# Substitutions in a minibinder against a Lactobacillales acylphosphatase

The starting design is a 71-residue minibinder that lays its second and third helices against an acylphosphatase from Lactobacillales.

Target sequence: MRTVQLTVFGRVQGVGFRFSTKRLADKIGVSGIVRNLIDGSVYIEASGSNKQIEKFISSIKASPSPYGKVTRVDLEEIKPSNYHGFQVTD

Starting design: MRYTREEIDYILIEVKRRAYEIKKRDTSEEGDERIANLLQGFQNLLKRNLDAAKISRYADRIDDFLLELAQ

In silico complex, binder last:
């Protein structure tokens, strides 16, 4: 099991990125959260198997929204948390 | 150039209408790119006119619209 934090930069707010991220997470089976940050980035916490997390990260980098464009992803390993599925917060 | 909040709301209505018409007429990758360009134009307008908190609220409204558009 891995739990990661992603901060996603680019054309990622106002393009359906958060809802597309939730759809992706539910499809892969990853739990966690996604929300917009005030600096224009998208913040994600994600927990799953190593294979699930690798697939999730790759898909985020390619943008889960057809209207978005990801230019940078900052990745950090974090402690597990109790998630109830994958939720859009804020 | 600065827009009032009421003018920005009107512009959002037109952005939604144009996005809907593009989606209705063209479901290809070219249609998606036209919608993405339209949204980018609106995002640039927001950045020139509003603070981050207000921009975030417009981002939420656009996400709700795009969820509806995908159905």
């Amino acid at each position: 099991m891995r739990t990661v934090q992603l901060t996603v930069f680019g054309r990622v707010q106002g393009v359906g990125f958060r809802f597309s991220t939730k759809r992706l997470a539910d499809k892969i089976g990853v739990s966690g959260i996604v929300r917009n940050l005030i600096d224009g980035s998208v913040y994600i916490e994600a927990s799953g198997s190593n294979k699930q997390i690798e697939k999730f990260i790759s898909s985020i980098k390619a943008s889960p929204s057809p209207y978005g464009k990801v230019t940078r992803v900052d990745l950090e390993e974090i402690k597990p948390s109790n998630y109830h599925g994958f939720q859009v917060t804020d | 150039m600065r827009y009032t909040r009421e003018e920005i709301d009107y512009i959002l209505i037109e952005v939604k209408r144009r996005a809907y018409e593009i989606k209705k007429r063209d479901t290809s990758e070219e249609g998606d790119e036209r919608i993405a360009n339209l949204l980018q134009g609106f995002q640039n307008l927001l950045k020139r006119n509003l603070d981050a908190a207000k921009i975030s609220r417009y981002a939420d409204r656009i996400d709700d619209f795009l969820l509806e558009l995908a159905q």

On binder helix 2, D32, I35, A36 and L39 gather around target loop residue Y67, while Q40 rests against target R11. On helix 3, A59, I62 and L66 follow the target loop from Q13 to V15, and L67 meets target F19. Binder D60 and D63 form salt bridges with target R18, and D63 also hydrogen-bonds to the backbone of target G16.

All structures and outcomes come from computational prediction, without experimental confirmation. Each step modifies the baseline, meaning the best design so far. Residues belong to the binder unless marked as the target's.

## Step 1: L39H

L39, on helix 2, lies against target V15 and Y67. Relative to the baseline, predicted binding deteriorates with histidine here, and the substitution is dropped. The variant cannot be placed reliably on the target. Loss of nonpolar packing may matter in this sequence, but there are no contacts to confirm it.

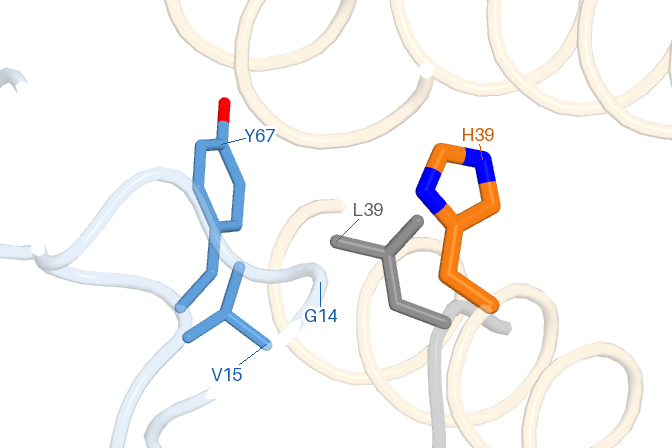
L39H with target G14, V15 and Y67, showing the old side chain in gray, the new one in orange and target residues in blue. In every panel, a dashed line is a polar contact in that particular model; a bond that most other predictions lack is treated as absent in the text.

## Step 2: L39H and D64E

The same replacement of L39, beside target V15 and Y67, now accompanies D64E on helix 3, where the aspartate has no stable target contact. The pair strengthens predicted binding and becomes the baseline.

H39 only grazes target G14, while E64 lies against target F19. E33 gains salt bridges to target R11 and K69, Q40 hydrogen-bonds to the backbone of target Q13, and D32 loses contact with target P66. Comparison with step 1 shows that D64E helps when H39 is present, plausibly because the longer glutamate reaches the aromatic ring.

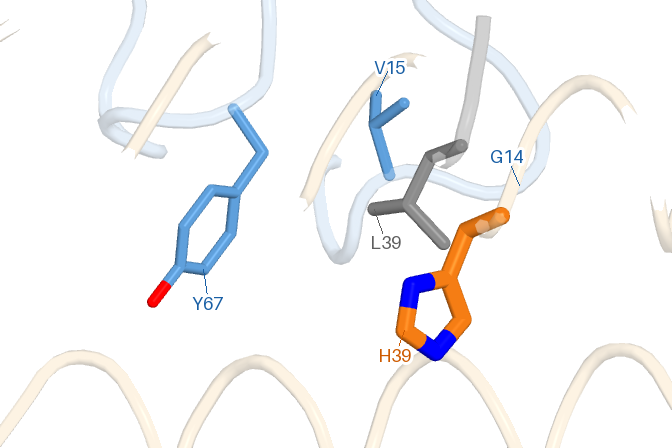
L39H in step 2, with target G14, V15 and Y67.

## Step 3: I35V

I35, on helix 2, sits against target Y67. With I35V, predicted binding comes out far weaker than for the baseline, so isoleucine stays. No dependable pose emerges. Valine is shorter by one carbon, which suggests that packing against the tyrosine needs the full reach of isoleucine.

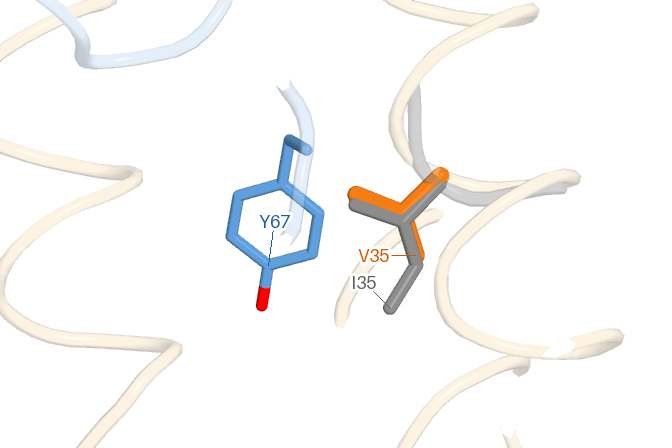
I35V beside target Y67.

## Step 4: S56N

S56, on helix 3, has marginal contact with target D90. For S56N, predicted binding is roughly steady, and the baseline is retained. N56 makes no lasting target contact, consistent with a peripheral site that accepts either small polar residue.

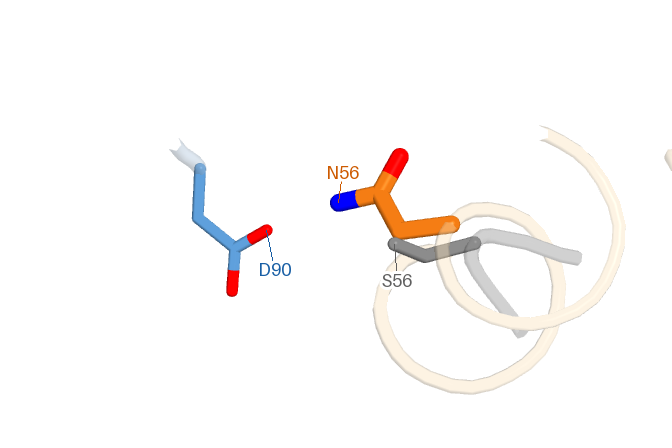
S56N beside target D90.

## Step 5: N37E

N37, on helix 2, brushes target R11. Modelled binding deteriorates with N37E, which is set aside. E37 has no stable target contact, although D63 gains packing against target R18. The glutamate forms no salt bridge with the nearby arginine and may simply add unpaired charge one turn from E33.

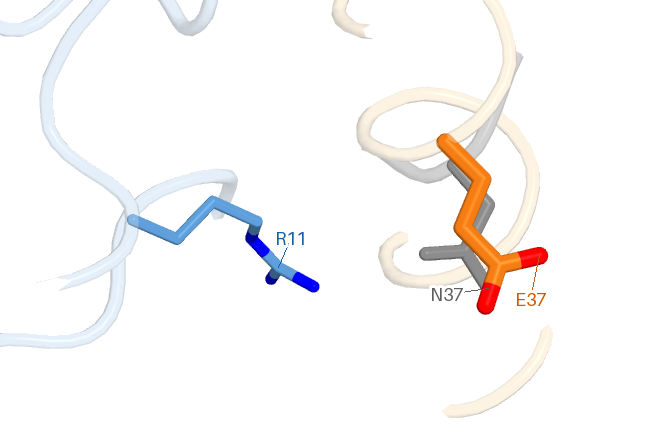
N37E with target R11.

## Step 6: A36G

A36, on helix 2, rests its methyl group on target Y67. A36G strengthens predicted binding and is carried forward.

G36 lightly contacts target R11, V15 and Y67. N37 now hydrogen-bonds to target R11, Q43 packs against target Q13, and D63 bonds to the backbone of target F19. Q40 loses its contacts with target Q13 and V15, and L67 leaves target R23. Glycine usually costs helix stability, but removing the methyl may let this helix settle into a better position.

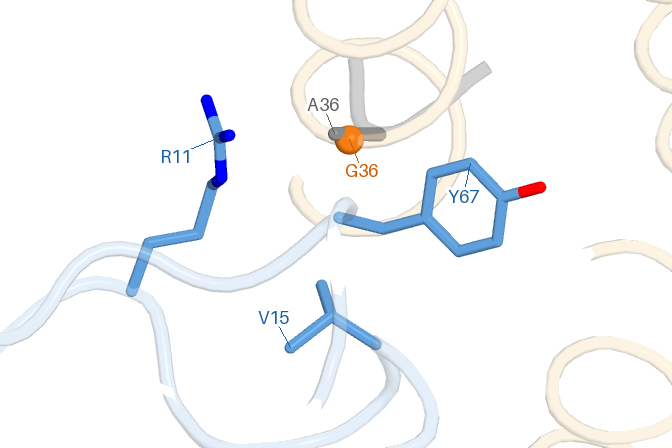
A36G among target R11, V15 and Y67.

## Step 7: E33K

E33, on helix 2, forms a salt bridge with target R11. With E33K, computed binding comes out far weaker than for the baseline, and glutamate stays. The variant's placement is uncertain. Reversing the charge probably turns attraction into repulsion near target R11 and K69.

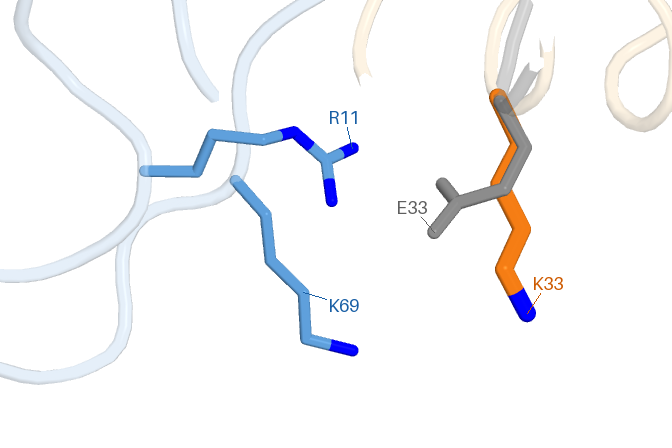
E33K with target R11 and K69.

## Step 8: S56N

S56 still only skims target D90, in a baseline that now carries G36. For S56N, predicted binding is higher, and the substitution is kept.

N56 again has no persistent target contact, but K23 on helix 1 gains a hydrogen bond to target Y67. Only A36G distinguishes this comparison from step 4, so the benefit appears to depend on that background. The contacts at position 56 do not explain it.

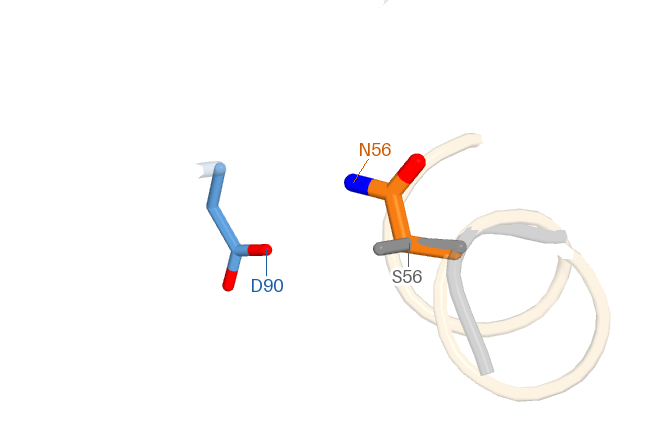
S56N in step 8, with target D90.

## Step 9: L66K

L66, on helix 3, nestles against target V15, G16 and Y67. Predicted binding deteriorates sharply with L66K, and leucine is retained. No reliable bound arrangement is found. Lysine would bring a charge into a largely nonpolar contact, where shedding water is likely to be costly.

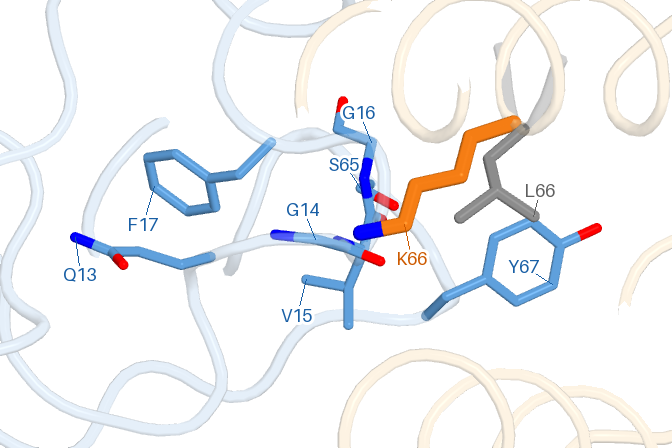
L66K laid onto the earlier design's pose, with target Q13 through F17, S65 and Y67.

## Step 10: N37Y

N37 hydrogen-bonds to target R11 in the current baseline. N37Y weakens predicted binding and is not kept. Y37 merely grazes that arginine, while Q43 gains contact with target G14 and K47 bonds to target Q13. With glutamate also unfavorable here, the compact amide of asparagine seems the better fit.

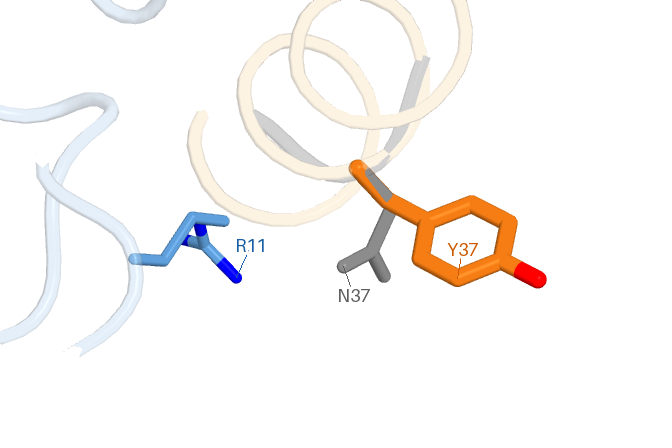
N37Y beside target R11.

## Step 11: D32S

D32, on helix 2, lies against target P66 and Y67. With D32S, binding is expected to be much weaker than for the baseline, so aspartate stays. The variant has no well-defined pose. Serine may be too short to cover this loop, although loss of the charge could also contribute.

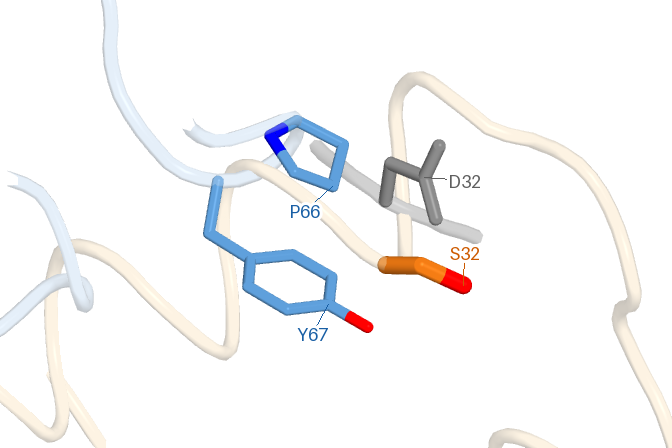
D32S laid onto the earlier design's pose, with target P66 and Y67.

## Step 12: A59Y

A59, on helix 3, hydrogen-bonds through its backbone to target R18. For A59Y, predicted binding is far lower, and the baseline stands.

Y59 keeps the backbone bond and packs against target Q13 and G14, while N56 gains a bond to target N36. However, Q43 trades its hold on the target Q13 side chain for contacts with that residue's backbone and target G14, and D60 leaves target F19. The bulky ring probably makes its own contacts at the expense of more useful ones.

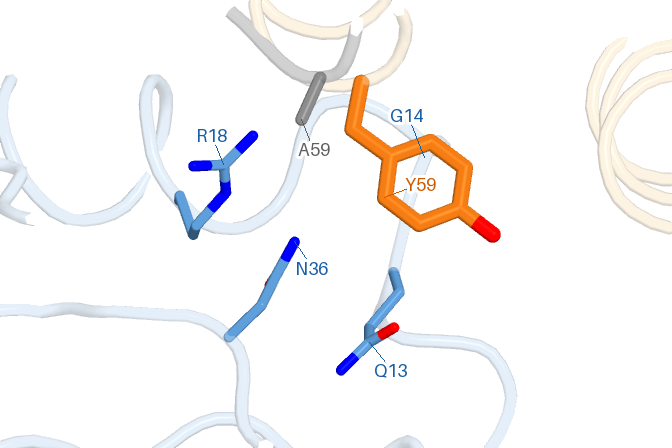
A59Y with target Q13, G14, R18 and N36.

## Step 13: H39L

H39 makes only light contact with target G14 and V15, and H39L restores the starting residue. Relative to the baseline, predicted binding deteriorates greatly, so histidine remains.

L39 regains its packing against target V15 and Y67, and N56 bonds to target N36. Helix 3, however, loses the hydrogen bonds from A59 to target R18 and from D63 to the target F17 backbone, along with the contact between D60 and target F19. Since leucine is preferred in step 1, the better residue apparently depends on the surrounding sequence. Here leucine may disturb the seating of helix 3.

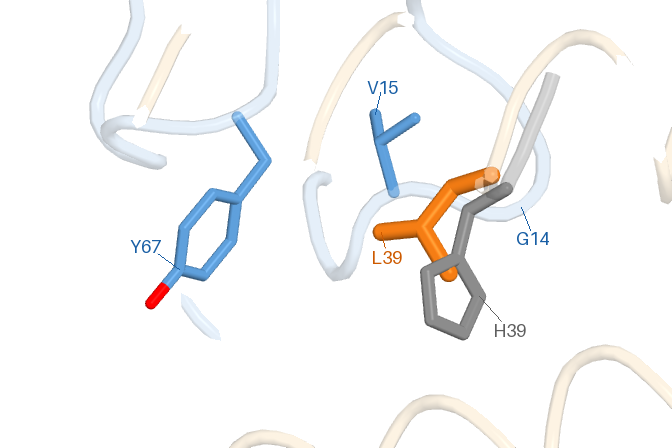
H39L with target G14, V15 and Y67.

## Step 14: A59S

A59 engages target R18 through a backbone hydrogen bond. A59S leaves predicted binding essentially unchanged and is not adopted. S59 preserves that bond, while K23 loses its bond to target Y67. Together with A59Y, this suggests that small size matters more here than polarity.

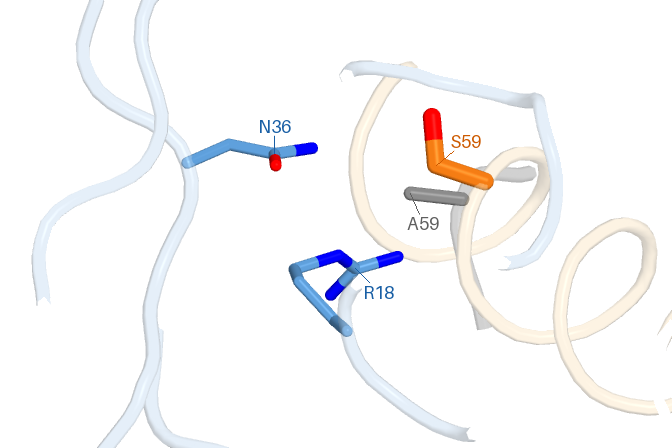
A59S with target R18 and N36.

## Step 15: Q43N

Q43, on helix 2, both packs against and hydrogen-bonds to target Q13. With Q43N, modelled binding comes out far weaker than for the baseline, and glutamine stays. The complex is too uncertain to assign contacts. Asparagine carries the same amide on a shorter side chain, so insufficient reach is the likely cause.

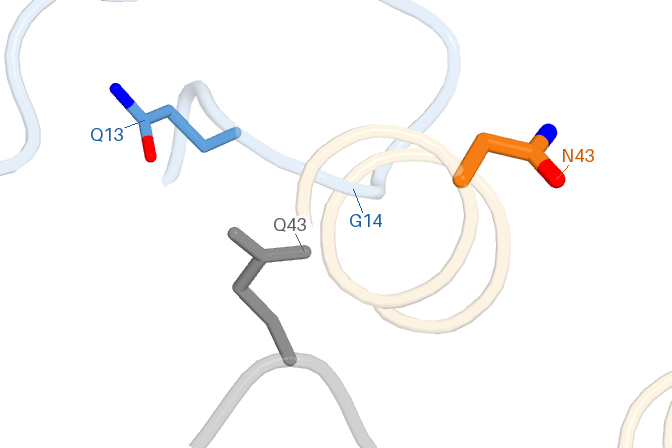
Q43N laid onto the earlier design's pose, with target Q13 and G14.

## Step 16: D60A

D60, on helix 3, forms a salt bridge with target R18 and touches target F19. For D60A, predicted binding is much lower, and the substitution is discarded. No trustworthy pose results. Alanine cannot pair with arginine, and the neighboring D63 apparently does not compensate.

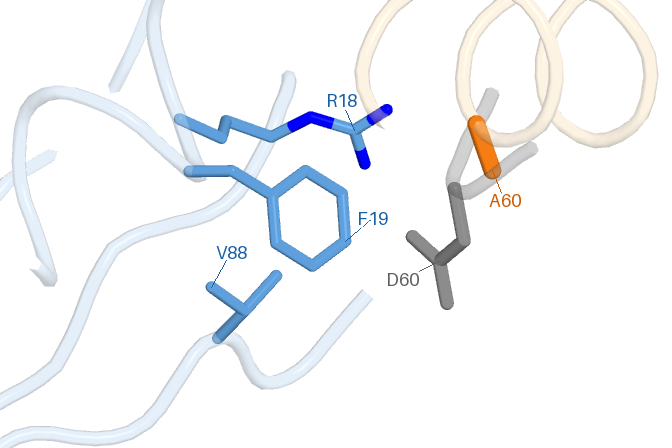
D60A with target R18, F19 and V88.

## Step 17: E33Y

E33 forms salt bridges with target R11 and K69 in this baseline. Computed binding deteriorates steeply with E33Y, so glutamate is retained.

Y33 rests against target R11, but the salt bridges are gone. Hydrogen bonds also disappear between K23 and target Y67, Q43 and target Q13, and D63 and target F17. New contacts from Q43, K47 and L67 do not offset these losses. As with E33K, the result points to a need for negative charge.

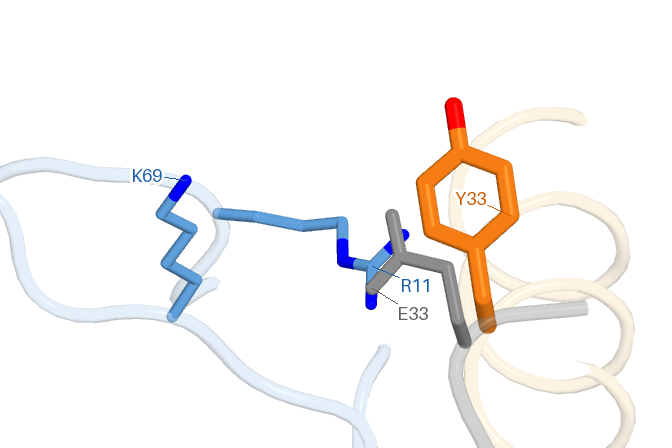
E33Y with target R11 and K69.

## Step 18: L69Y

L69, near the end of helix 3, just reaches target Y67. L69Y greatly weakens predicted binding and is dropped. The variant cannot be positioned with confidence. So slight an original contact does not explain the loss, though the larger ring might crowd the target or the binder's own helices.

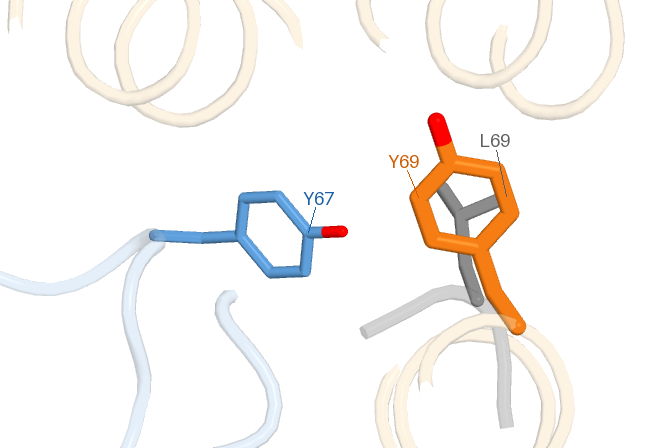
L69Y beside target Y67.

## Step 19: K47T

K47, on helix 2, has glancing contacts with target Q13 and G40. With K47T, predicted binding comes out far weaker than for the baseline, and lysine stays. The bound geometry is unresolved, and the contacts offer little explanation. Threonine is short, branched and less suited to helices, so lost reach, charge or helix stability could each contribute.

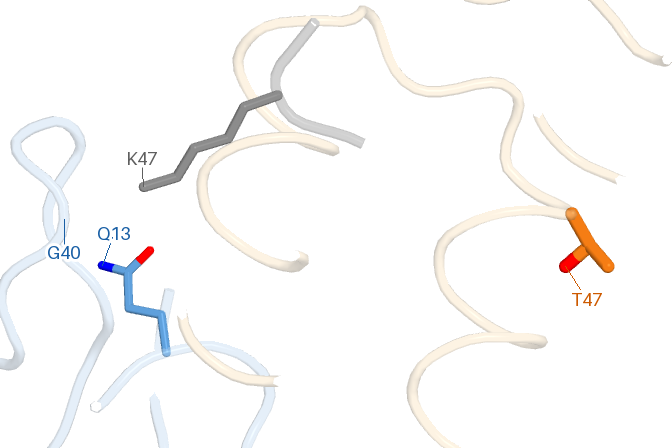
K47T laid onto the earlier design's pose, with target Q13 and G40.

## The design carrying A36G, L39H, S56N and D64E

The best design overall is the baseline established in step 8: MRYTREEIDYILIEVKRRAYEIKKRDTSEEGDERIGNLHQGFQNLLKRNLDAAKINRYADRIDEFLLELAQ

Its predicted binding is far stronger than that of the starting design, and its interface is modelled with confidence. Of the substituted residues, only E64 makes a substantial target contact, which suggests that the others act through the positioning of the helices.

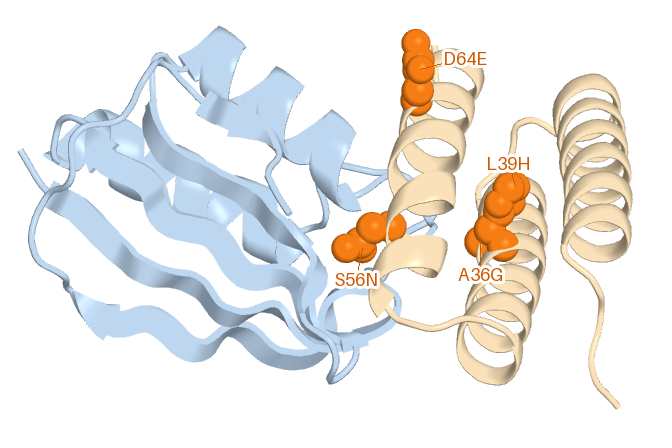
The whole final complex, with the target in pale blue, the binder in pale orange and side chains that differ from the start as orange spheres.

## What the target wants from a binder

The predictions favor acidic side chains facing the target's basic residues: E33 for target R11 and K69, and D60 for target R18. D63 also pairs with that arginine and hydrogen-bonds to the target backbone from G16 to F19, so it appears central, although no step tests it.

Around target Y67, they favor keeping nonpolar I35 and L66, together with D32. Target F19 is met by E64 and L67. Amides of suitable length serve the polar contacts, with asparagine at 37 for target R11 and glutamine at 43 for target Q13. Small residues suit position 36, where glycine is preferred to alanine, and position 59, where alanine and serine are about equal. H39 and N56 are favored only in the company of other substitutions.

The predictions disfavor removing the acids at 32, 33 or 60, adding charge at 66, shortening 35 or 43, and placing glutamate at 37 or tyrosine at 37 or 59. They also favor retaining K47 and L69, whose light contact with the target does not make them free to change.